Binder design against Retrotransposon Gag-like protein 8: worked questions on an interface

The target is Retrotransposon Gag-like protein 8 from Laurasiatheria; the sequence shown may be one domain of it. The binder is a 63-residue minibinder. The structures and binding outcomes here are all computed predictions, not laboratory findings.

Target sequence: MDGRVQLIKALLALPIRPQTRRWRNPIPFPETFDGDTDRLPEFIVQTGAYMLVDENLFTNDALKVTFLITRMTGPALQWVIPYIRKQSPLLNDYRGFLAEMKRVFGWVEDEDF

Starting binder sequence: PEDPDVRFYRNEEERLKAQIEEVRASGADDEETRRRLRKLRRERRLYRRMRRIAEEELAAEAQ

Folding the sequences together gives this model.
């Protein structure tokens, strides 16, 4: 059963997916994140909401983290590349990946003063 | 030898510093230029933070 589910998910990820009329996620597709600290909370909320509503697709942490990575550009993408290259355990740990994002891109309001 | 990720972040910091200096040297002071400077400065700060974190992790691994 797990192998069949994984195959279906892989087929849905292909750029030439079979045409299917499916429930469309009412949450807007999340905007990309380039590492702007002021946009990090919005990014987390938007991606979290999008994944929450489409729970049949986002059934494990690797899928959730992969989705976050597809939304990264610029400095944020450059930051995550070493994690992918080194096969970090965080790639299978959604909560841990978010914690690392918060540490790097920060919600700290008390800046250098 | 320096860690390749630390080197990459340092190189990006220096590239962005040069771009900031070039824009400032142009003398332009319109809103578009100010927005561009804010973006460049933000990106430079991001790569500096990434570099410092990577350096801290390397130092911790060496302990």
């Amino acid at each position: 059963m797990d192998g069949r589910v994984q195959l279906i998910k892989a087929l849905l990820a292909l750029p030439i997916r079979p045409q299917t009329r499916r429930w469309r996620n009412p949450i807007p597709f999340p905007e990309t994140f380039d590492g702007d600290t002021d946009r990090l909370p919005e990014f987390i909320v938007q991606t979290g909401a999008y994944m929450l509503v489409d729970e049949n697709l986002f059934t494990n942490d690797a899928l959730k983290v992969t989705f976050l990575i597809t939304r990264m550009t610029g400095p944020a993408l450059q930051w995550v590349i070493p994690y992918i290259r080194k096969q970090s355990p965080l790639l299978n740990d959604y909560r841990g990946f978010l914690a690392e994002m918060k540490r790097v891109f920060g919600w700290v309001e008390d800046e250098d003063f | 030898p320096e860690d390749p990720d630390v080197r990459f972040y340092r190189n990006e910091e220096e590239r962005l510093k040069a771009q900031i200096e070039e824009v400032r040297a142009s003398g332009a002071d319109d809103e578009e230029t100010r927005r561009r400077l804010r973006k460049l400065r933000r990106e430079r700060r991001l790569y500096r933070r990434m570099r410092r974190i990577a350096e801290e992790e390397l130092a911790a691994e060496a302990q």

The target's site combines helix residues (Pro75, Gln78, Trp79, Pro82, Arg85, Lys86, Glu100, Arg103, Val104, Phe105) with loop residues (Asp34, Gly35, Asp36, Gly74). It therefore offers nonpolar surface, an acidic loop and basic patches.

Two binder helices meet it. On helix 1, Asp5 pairs with target Arg85 and Lys86, and Phe8 rests on Gln78. On helix 2, Arg42 pairs with Asp36, Arg49 hydrogen-bonds to the backbone of Arg103 and Val104, and Glu57 pairs with Arg103. Between them, Leu46, Tyr47, Met50 and Ile53 cover mostly nonpolar surface. Each variant below is compared with the incumbent, the best design so far, which at first is the starting binder.

1. Does D5E, on binder helix 1, make this binder a better binder?
Result: No, a much worse one by prediction, so the incumbent stays. Asp5 touches target Pro82 and forms salt bridges with Arg85 and Lys86, and Glu5 does all of this too. Elsewhere, binder Lys39 gains a salt bridge with Asp34, while Met50 loses Phe105. That lost nonpolar contact may contribute, but the contacts don't really account for so large a drop.

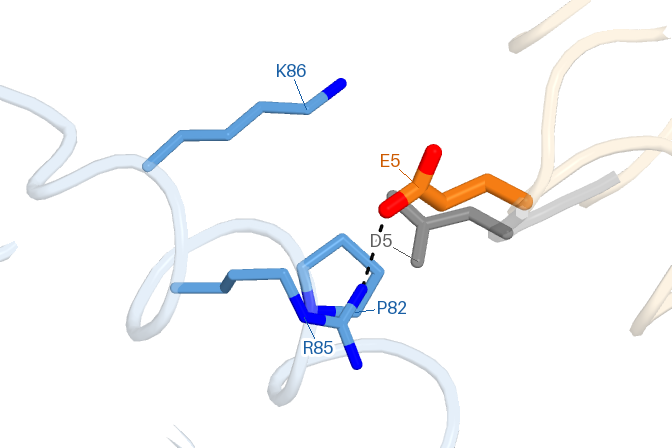
D5E with target residues Pro82, Arg85 and Lys86; the old side chain is gray, the new one orange and the target's residues blue. Each close-up shows one of several predicted models, with close polar atoms joined by dashes; the description keeps to bonds found in a majority of the models.

2. What does L46R, on binder helix 2, do to the binder's affinity for the target?
Result: It lowers it greatly, the model predicts, and the edit is dropped. Leu46 covers Gly35, Pro75 and Phe105. Arg46 hydrogen-bonds to the backbone of Gly35 and touches Asp36, but gives up Pro75 and Phe105. Binder Arg42 also shifts, gaining a salt bridge with Asp38 and losing its packing against Asp36. A likely reason is that a large charged side chain poorly replaces a nonpolar one beside Pro75 and Phe105.

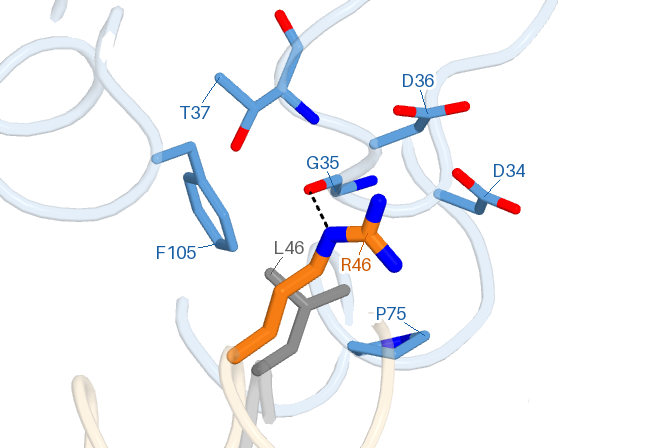
L46R with target residues Asp34, Gly35, Asp36, Thr37, Pro75 and Phe105.

3. Do Y9T, on helix 1, and R42H and R49K, on helix 2, together weaken or strengthen binding to the target?
Result: They weaken it greatly, by prediction, and the incumbent is kept. Tyr9 only grazes Gln78, Trp79 and Pro82; Thr9 has no lasting contact. His42 swaps the Asp36 salt bridge for hydrogen bonds with Thr37 and the backbone of Gly35. Lys49 keeps the backbone bonds of Arg49 and adds contact with Val104. Nearby, Ile53 loses Val104 and Glu57 loses Arg103. Two lost salt bridges probably hurt, though the edits' shares can't be separated.

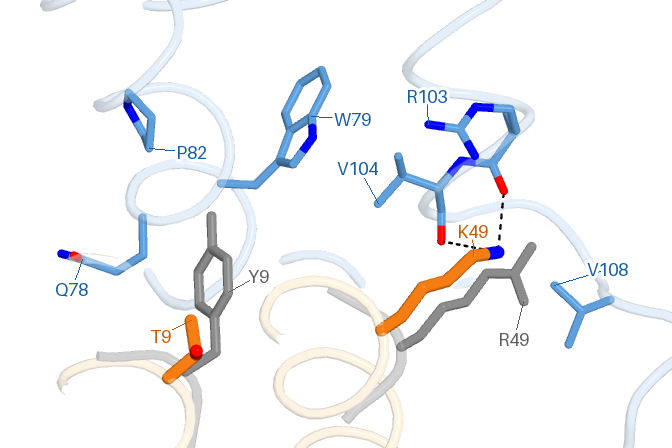
R49K and Y9T with target residues Gln78, Trp79, Pro82, Arg103, Val104 and Val108.

4. Is the F8M variant, edited on binder helix 1, a stronger binder?
Result: No, it is predicted to be a weaker binder, and the edit is not kept. Phe8 rests firmly against target Gln78, whereas Met8 makes only marginal contact with it. Both side chains are nonpolar, so the loss of the aromatic ring is the plausible cause.

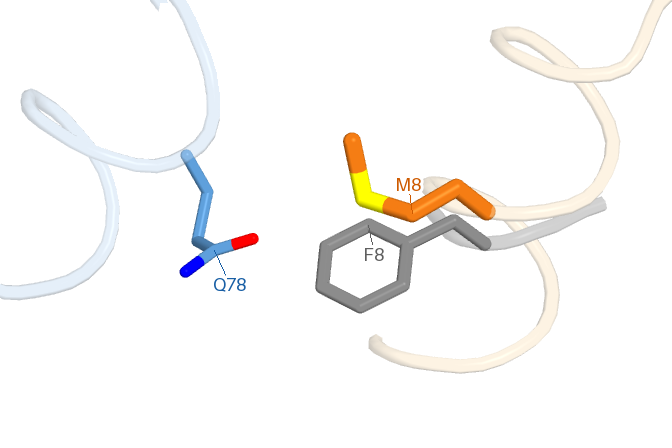
F8M with target residue Gln78.

5. What happens to binding of the target when the binder carries Y47F, on helix 2?
Result: Binding probably deteriorates badly, and the incumbent stands. Tyr47 lies against target Pro75 and Gln78, and Phe47 keeps both contacts. What disappears is a neighbor's interaction: binder Arg49 no longer hydrogen-bonds to the backbone of Val104. That loss may explain part of the result, though one bond seems little for a drop this large.

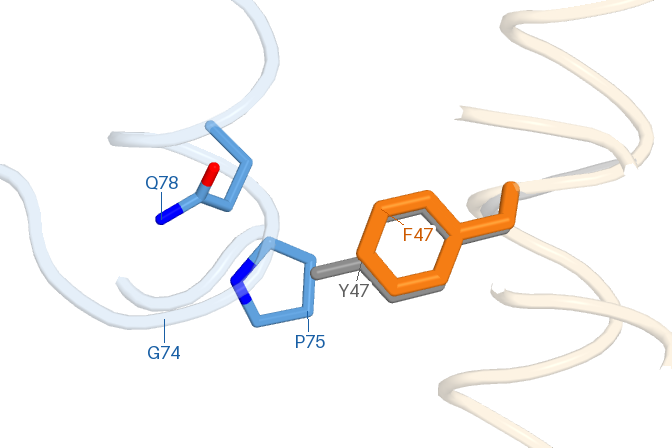
Y47F with target residues Gly74, Pro75 and Gln78.

6. Good or bad for binding: E43M, Y47H and R49H, all on binder helix 2?
Result: Bad, and severely so in the prediction; the variant is set aside. In the incumbent, Glu43 touches Pro75 but sits near the like-charged Asp34, Tyr47 covers Pro75 and Gln78, and Arg49 bonds to the backbone of Arg103 and Val104. The model can't place the three new side chains reliably, so no new contacts can be read. His is smaller than Arg and may not hold the backbone bonds at 49, but the edits can't be judged singly.

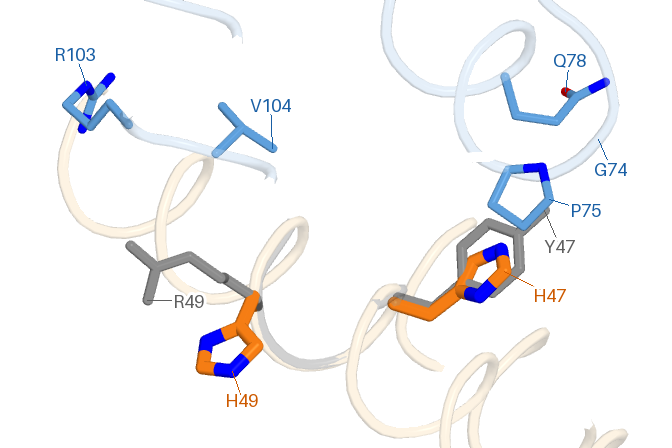
R49H and Y47H, with the variant laid onto the earlier design's pose, and target residues Gly74, Pro75, Gln78, Arg103 and Val104.

7. Does Y9W, on binder helix 1, make this binder a better binder?
Result: No, a far worse one is predicted, and the incumbent remains. Tyr9 has only light contact with target Gln78, Trp79 and Pro82. Trp9 has no trustworthy modeled position. Both residues are aromatic, so the larger size of Trp is the likelier problem, though no contact confirms it.

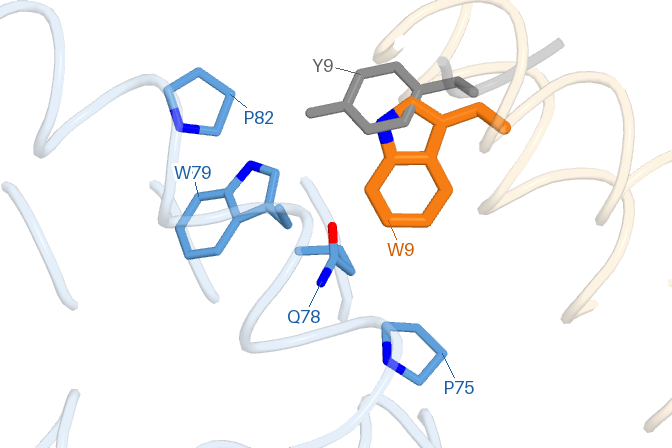
Y9W with target residues Pro75, Gln78, Trp79 and Pro82.

8. What do R42K, R49Y and M50V, all on binder helix 2, do to the binder's affinity for the target?
Result: They lower it greatly, by prediction, and none is carried forward. Arg42 pairs with Asp36, Arg49 bonds to the backbone of Arg103 and Val104, and Met50 covers Pro75, Trp79 and Phe105. The replacements have no dependable pose. Lys42 keeps the positive charge, so the smaller Val50 and the uncharged Tyr49 are the more obvious suspects, but the variant can't tell them apart.

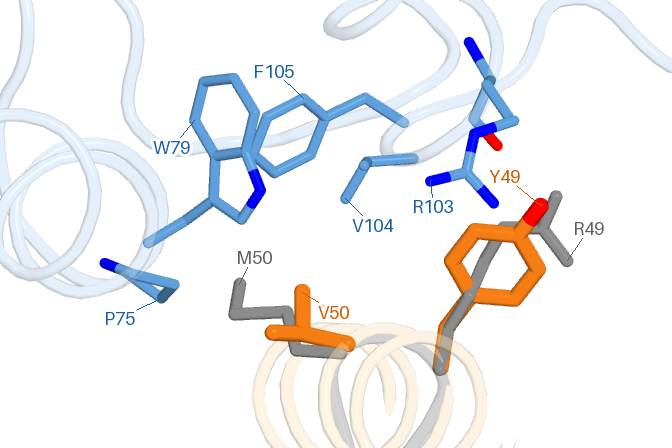
R49Y and M50V, with the variant laid onto the earlier design's pose, and target residues Pro75, Trp79, Arg103, Val104 and Phe105.

9. Do E43Y, L46F and R49Q, all on binder helix 2, weaken or strengthen binding to the target?
Result: They weaken it, and the predicted loss is large; the incumbent holds. Glu43 touches Pro75, Leu46 covers Gly35, Pro75 and Phe105, and Arg49 bonds to the backbone of Arg103 and Val104. Where the new side chains go is unclear in the model. Two bulky aromatics arriving together may crowd the surface, but the loss of Arg49 could matter as much.

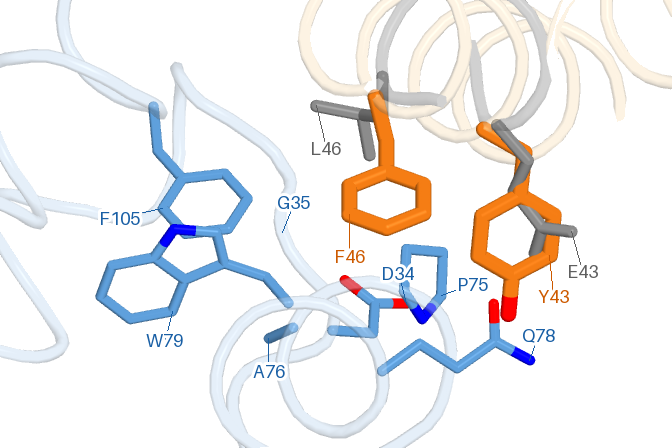
L46F and E43Y with target residues Asp34, Gly35, Pro75, Ala76, Gln78, Trp79 and Phe105.

10. Is the L46M variant, edited on binder helix 2, a stronger binder?
Result: No, it is a weaker binder in the prediction, and Leu46 is retained. Met46 keeps the contacts with target Gly35 and Pro75, loses Phe105 and gains Asp36. A nonpolar side chain gets little from a charged neighbor, so this is probably a poor exchange.

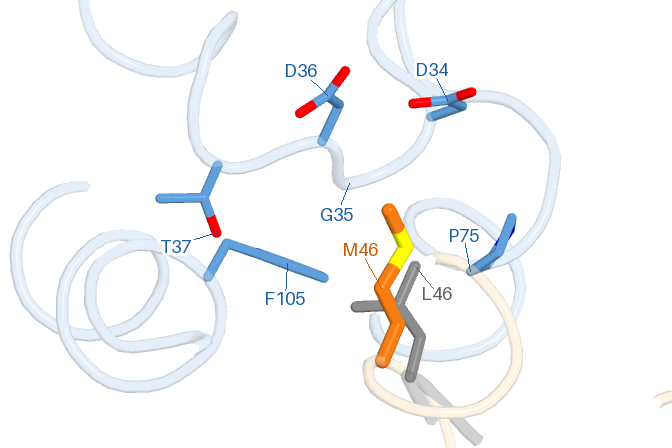
L46M with target residues Asp34, Gly35, Asp36, Thr37, Pro75 and Phe105.

11. What happens to binding of the target when the binder carries Y47R, on helix 2?
Result: Binding probably deteriorates sharply, and the edit is rejected. Tyr47 lies over target Pro75 and Gln78; Arg47 can't be positioned with confidence. Putting a charge in place of an aromatic ring beside nonpolar Pro75 is a plausible reason.

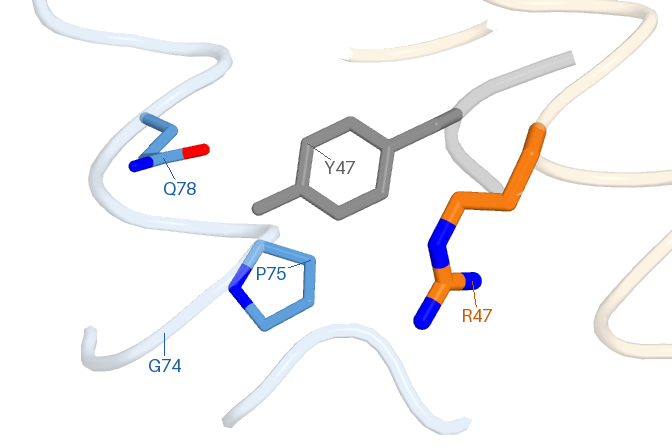
Y47R with target residues Gly74, Pro75 and Gln78.

12. Good or bad for binding: I53W, on binder helix 2?
Result: Bad, with a large predicted loss, and the incumbent is unchanged. Ile53 makes a nonpolar contact with target Val104. Trp53 is also largely nonpolar but much bigger, and the model doesn't settle on a place for it. Excess size is the likely fault.

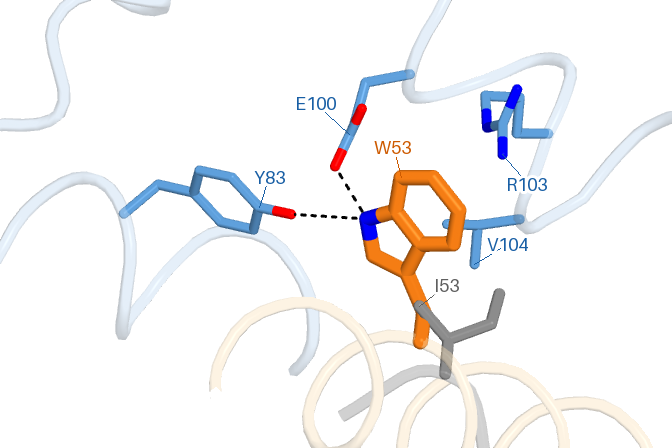
I53W with target residues Tyr83, Glu100, Arg103 and Val104.

13. Do R42I, Y47H and E57K, all on binder helix 2, make this binder a better binder?
Result: No, a far worse one, according to the prediction, and all three are dropped. Arg42 pairs with Asp36, Tyr47 covers Pro75 and Gln78, and Glu57 pairs with Arg103 despite the like-charged Glu100 nearby. The new side chains have no reliable pose. Ile42 can't attract Asp36, and Lys57 would bring positive charge toward Arg103, so lost charge pairing probably matters; Y47H may add to it.

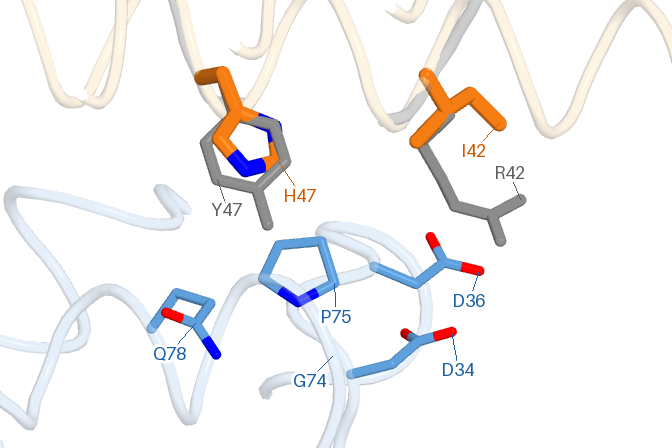
R42I and Y47H, with the variant laid onto the earlier design's pose, and target residues Asp34, Asp36, Gly74, Pro75 and Gln78.

14. What does E57D, on binder helix 2, do to the binder's affinity for the target?
Result: It raises it, the model predicts, and this variant becomes the incumbent. Asp57 keeps what Glu57 has: a salt bridge with target Arg103 and an unfavorable like charge near Glu100. The shorter acid may simply fit better, but the listed contacts don't show why.

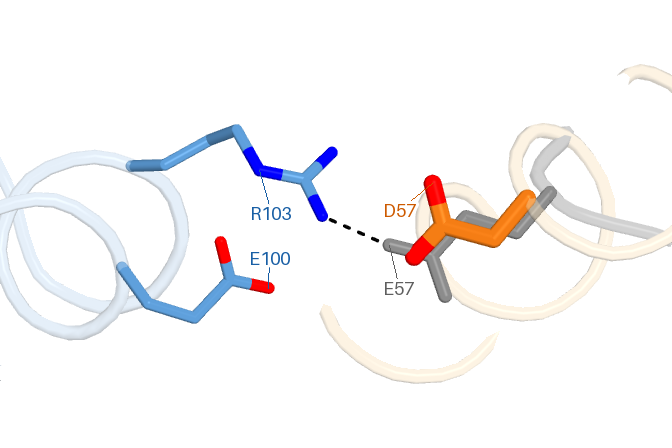
E57D with target residues Glu100 and Arg103.

15. Do Y9H, on helix 1, and L46W and Y47F, on helix 2, weaken or strengthen binding to the target when added to the new incumbent?
Result: They weaken it greatly, by prediction, so the incumbent with Asp57 stays. Tyr9 makes light contact with Gln78, Trp79 and Pro82, Leu46 covers Gly35, Pro75 and Phe105, and Tyr47 covers Pro75 and Gln78. None of the new side chains is placed confidently. Trp46 is much larger than Leu46 and may crowd the site, but the blame can't be assigned to one edit.

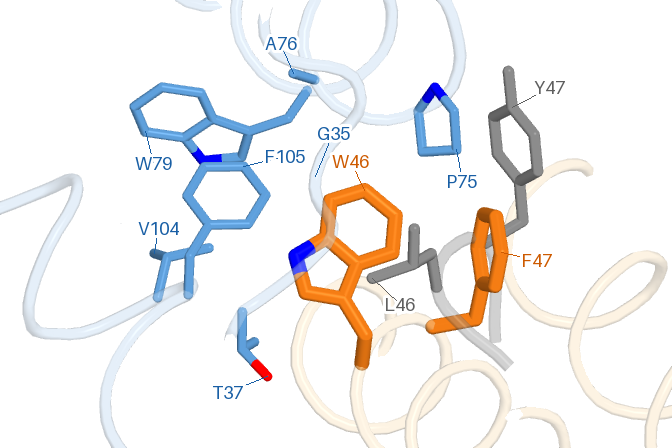
L46W and Y47F with target residues Gly35, Thr37, Pro75, Ala76, Trp79, Val104 and Phe105.

16. Is the variant with P1S, in the loop at the binder's start, and L46S and M50I, on helix 2, a stronger binder?
Result: Yes, stronger by prediction, and it becomes the incumbent. Position 1 has no steady target contact before or after. Ser46 gives up Phe105, keeps Pro75 and hydrogen-bonds to the backbone of Gly35. Ile50 keeps all of Met50's contacts: Pro75, Trp79 and Phe105. Binder Tyr9 now packs against Trp79, and Arg49 against Val104. These added contacts may explain the gain, but no single edit can claim it.

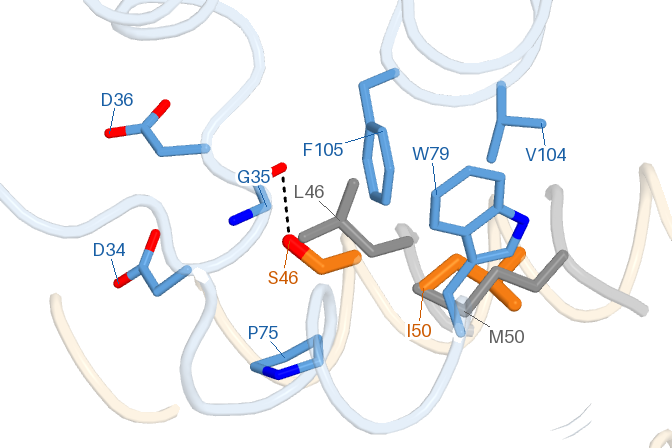
L46S and M50I with target residues Asp34, Gly35, Asp36, Pro75, Trp79, Val104 and Phe105.

17. What happens to binding of the target when the binder carries D57E, on helix 2, which restores the original residue?
Result: Binding probably deteriorates, and Asp57 stays. Glu57 has the same salt bridge with target Arg103 and the same like charge near Glu100. Binder Tyr9, however, loses its contact with Trp79, which may account for some of the loss. The shorter acid is again the preferred one.

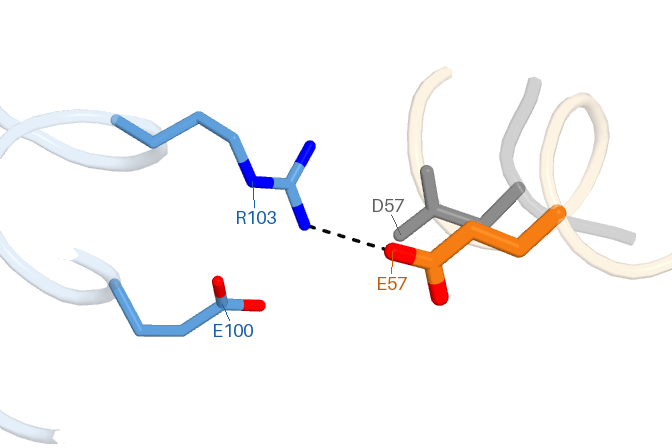
D57E with target residues Glu100 and Arg103.

18. Good or bad for binding: Y47F, on helix 2, tried now on the current incumbent?
Result: Neither good nor bad in the prediction, and the incumbent keeps Tyr47. Phe47 still touches target Pro75 and Gln78, and this time no neighboring contact is lost. The same edit did great harm in the starting binder, where Arg49 lost a backbone bond. The ring seems to matter more here than the hydroxyl, and the effect depends on the surrounding design.

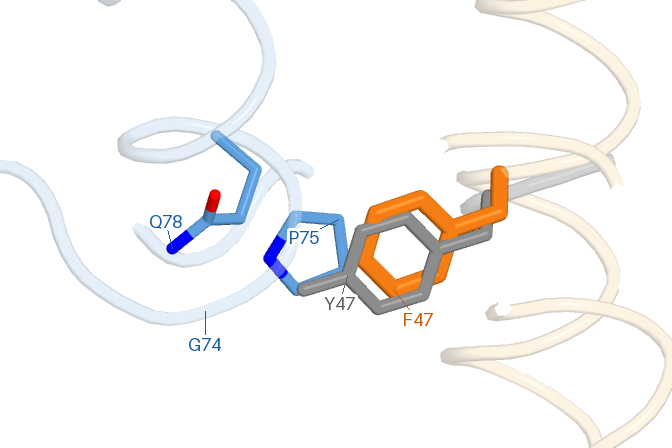
Y47F with target residues Gly74, Pro75 and Gln78.

19. Does Y47I, on binder helix 2, make this binder a better binder?
Result: No, a worse one is predicted, and the incumbent is kept. Ile47 still touches target Pro75 and Gln78. Phe8 gains Ile81 and Pro82, and Tyr9 gains a hydrogen bond to the backbone of Trp79. Against that, Arg42 loses its salt bridge with Asp36, Ser46 its bond to the backbone of Gly35, and Arg49 its bond to the backbone of Arg103. The lost polar contacts probably outweigh the gains.

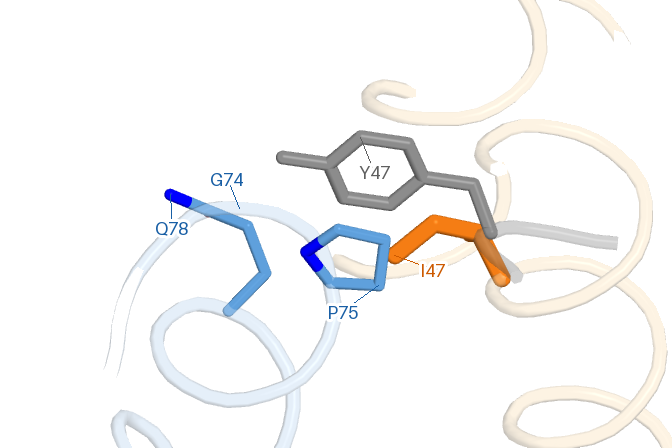
Y47I with target residues Gly74, Pro75 and Gln78.

The best design overall is the variant from question 16, which carries P1S, L46S, M50I and E57D. It is predicted to bind far better than the starting binder.

Final binder sequence: SEDPDVRFYRNEEERLKAQIEEVRASGADDEETRRRLRKLRRERRSYRRIRRIAEEDLAAEAQ

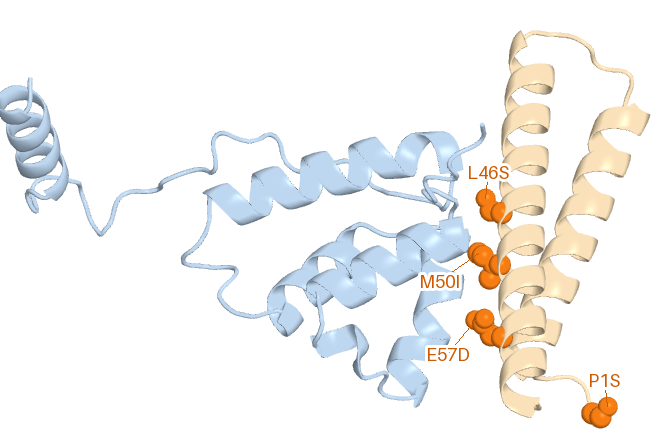
The whole final complex, with the target pale blue, the binder pale orange, and the side chains that differ from the start as orange spheres.

What this target wants from a binder, as far as the predictions show, is charge at the edges and well-sized nonpolar groups between them. At position 5 they favor Asp, facing Arg85 and Lys86, over the longer Glu. At 57 they favor Asp again, facing Arg103; this preference holds in both directions. Arg42 suits the acidic Asp36, and Arg49 suits the backbone of Arg103 and Val104, though both were changed only alongside other residues.

In the middle, an aromatic is favored at 8, against Gln78, and at 47, against Pro75 and Gln78. Phe can match Tyr at 47, but only in the later design. Tyr is favored at 9 over the bulkier Trp, and Ile at 53 over Trp, beside Val104. Ile50 serves Pro75, Trp79 and Phe105 well, and Ser46 serves Gly35 and Pro75, but these two arrived together, so their separate worth is unknown. Position 43 touches Pro75 and was never tested alone.

The predictions advise against Arg at 46 or 47, and against oversized aromatics at 9 and 53. They also warn that a conservative swap can cost a great deal even when its own contacts look unchanged.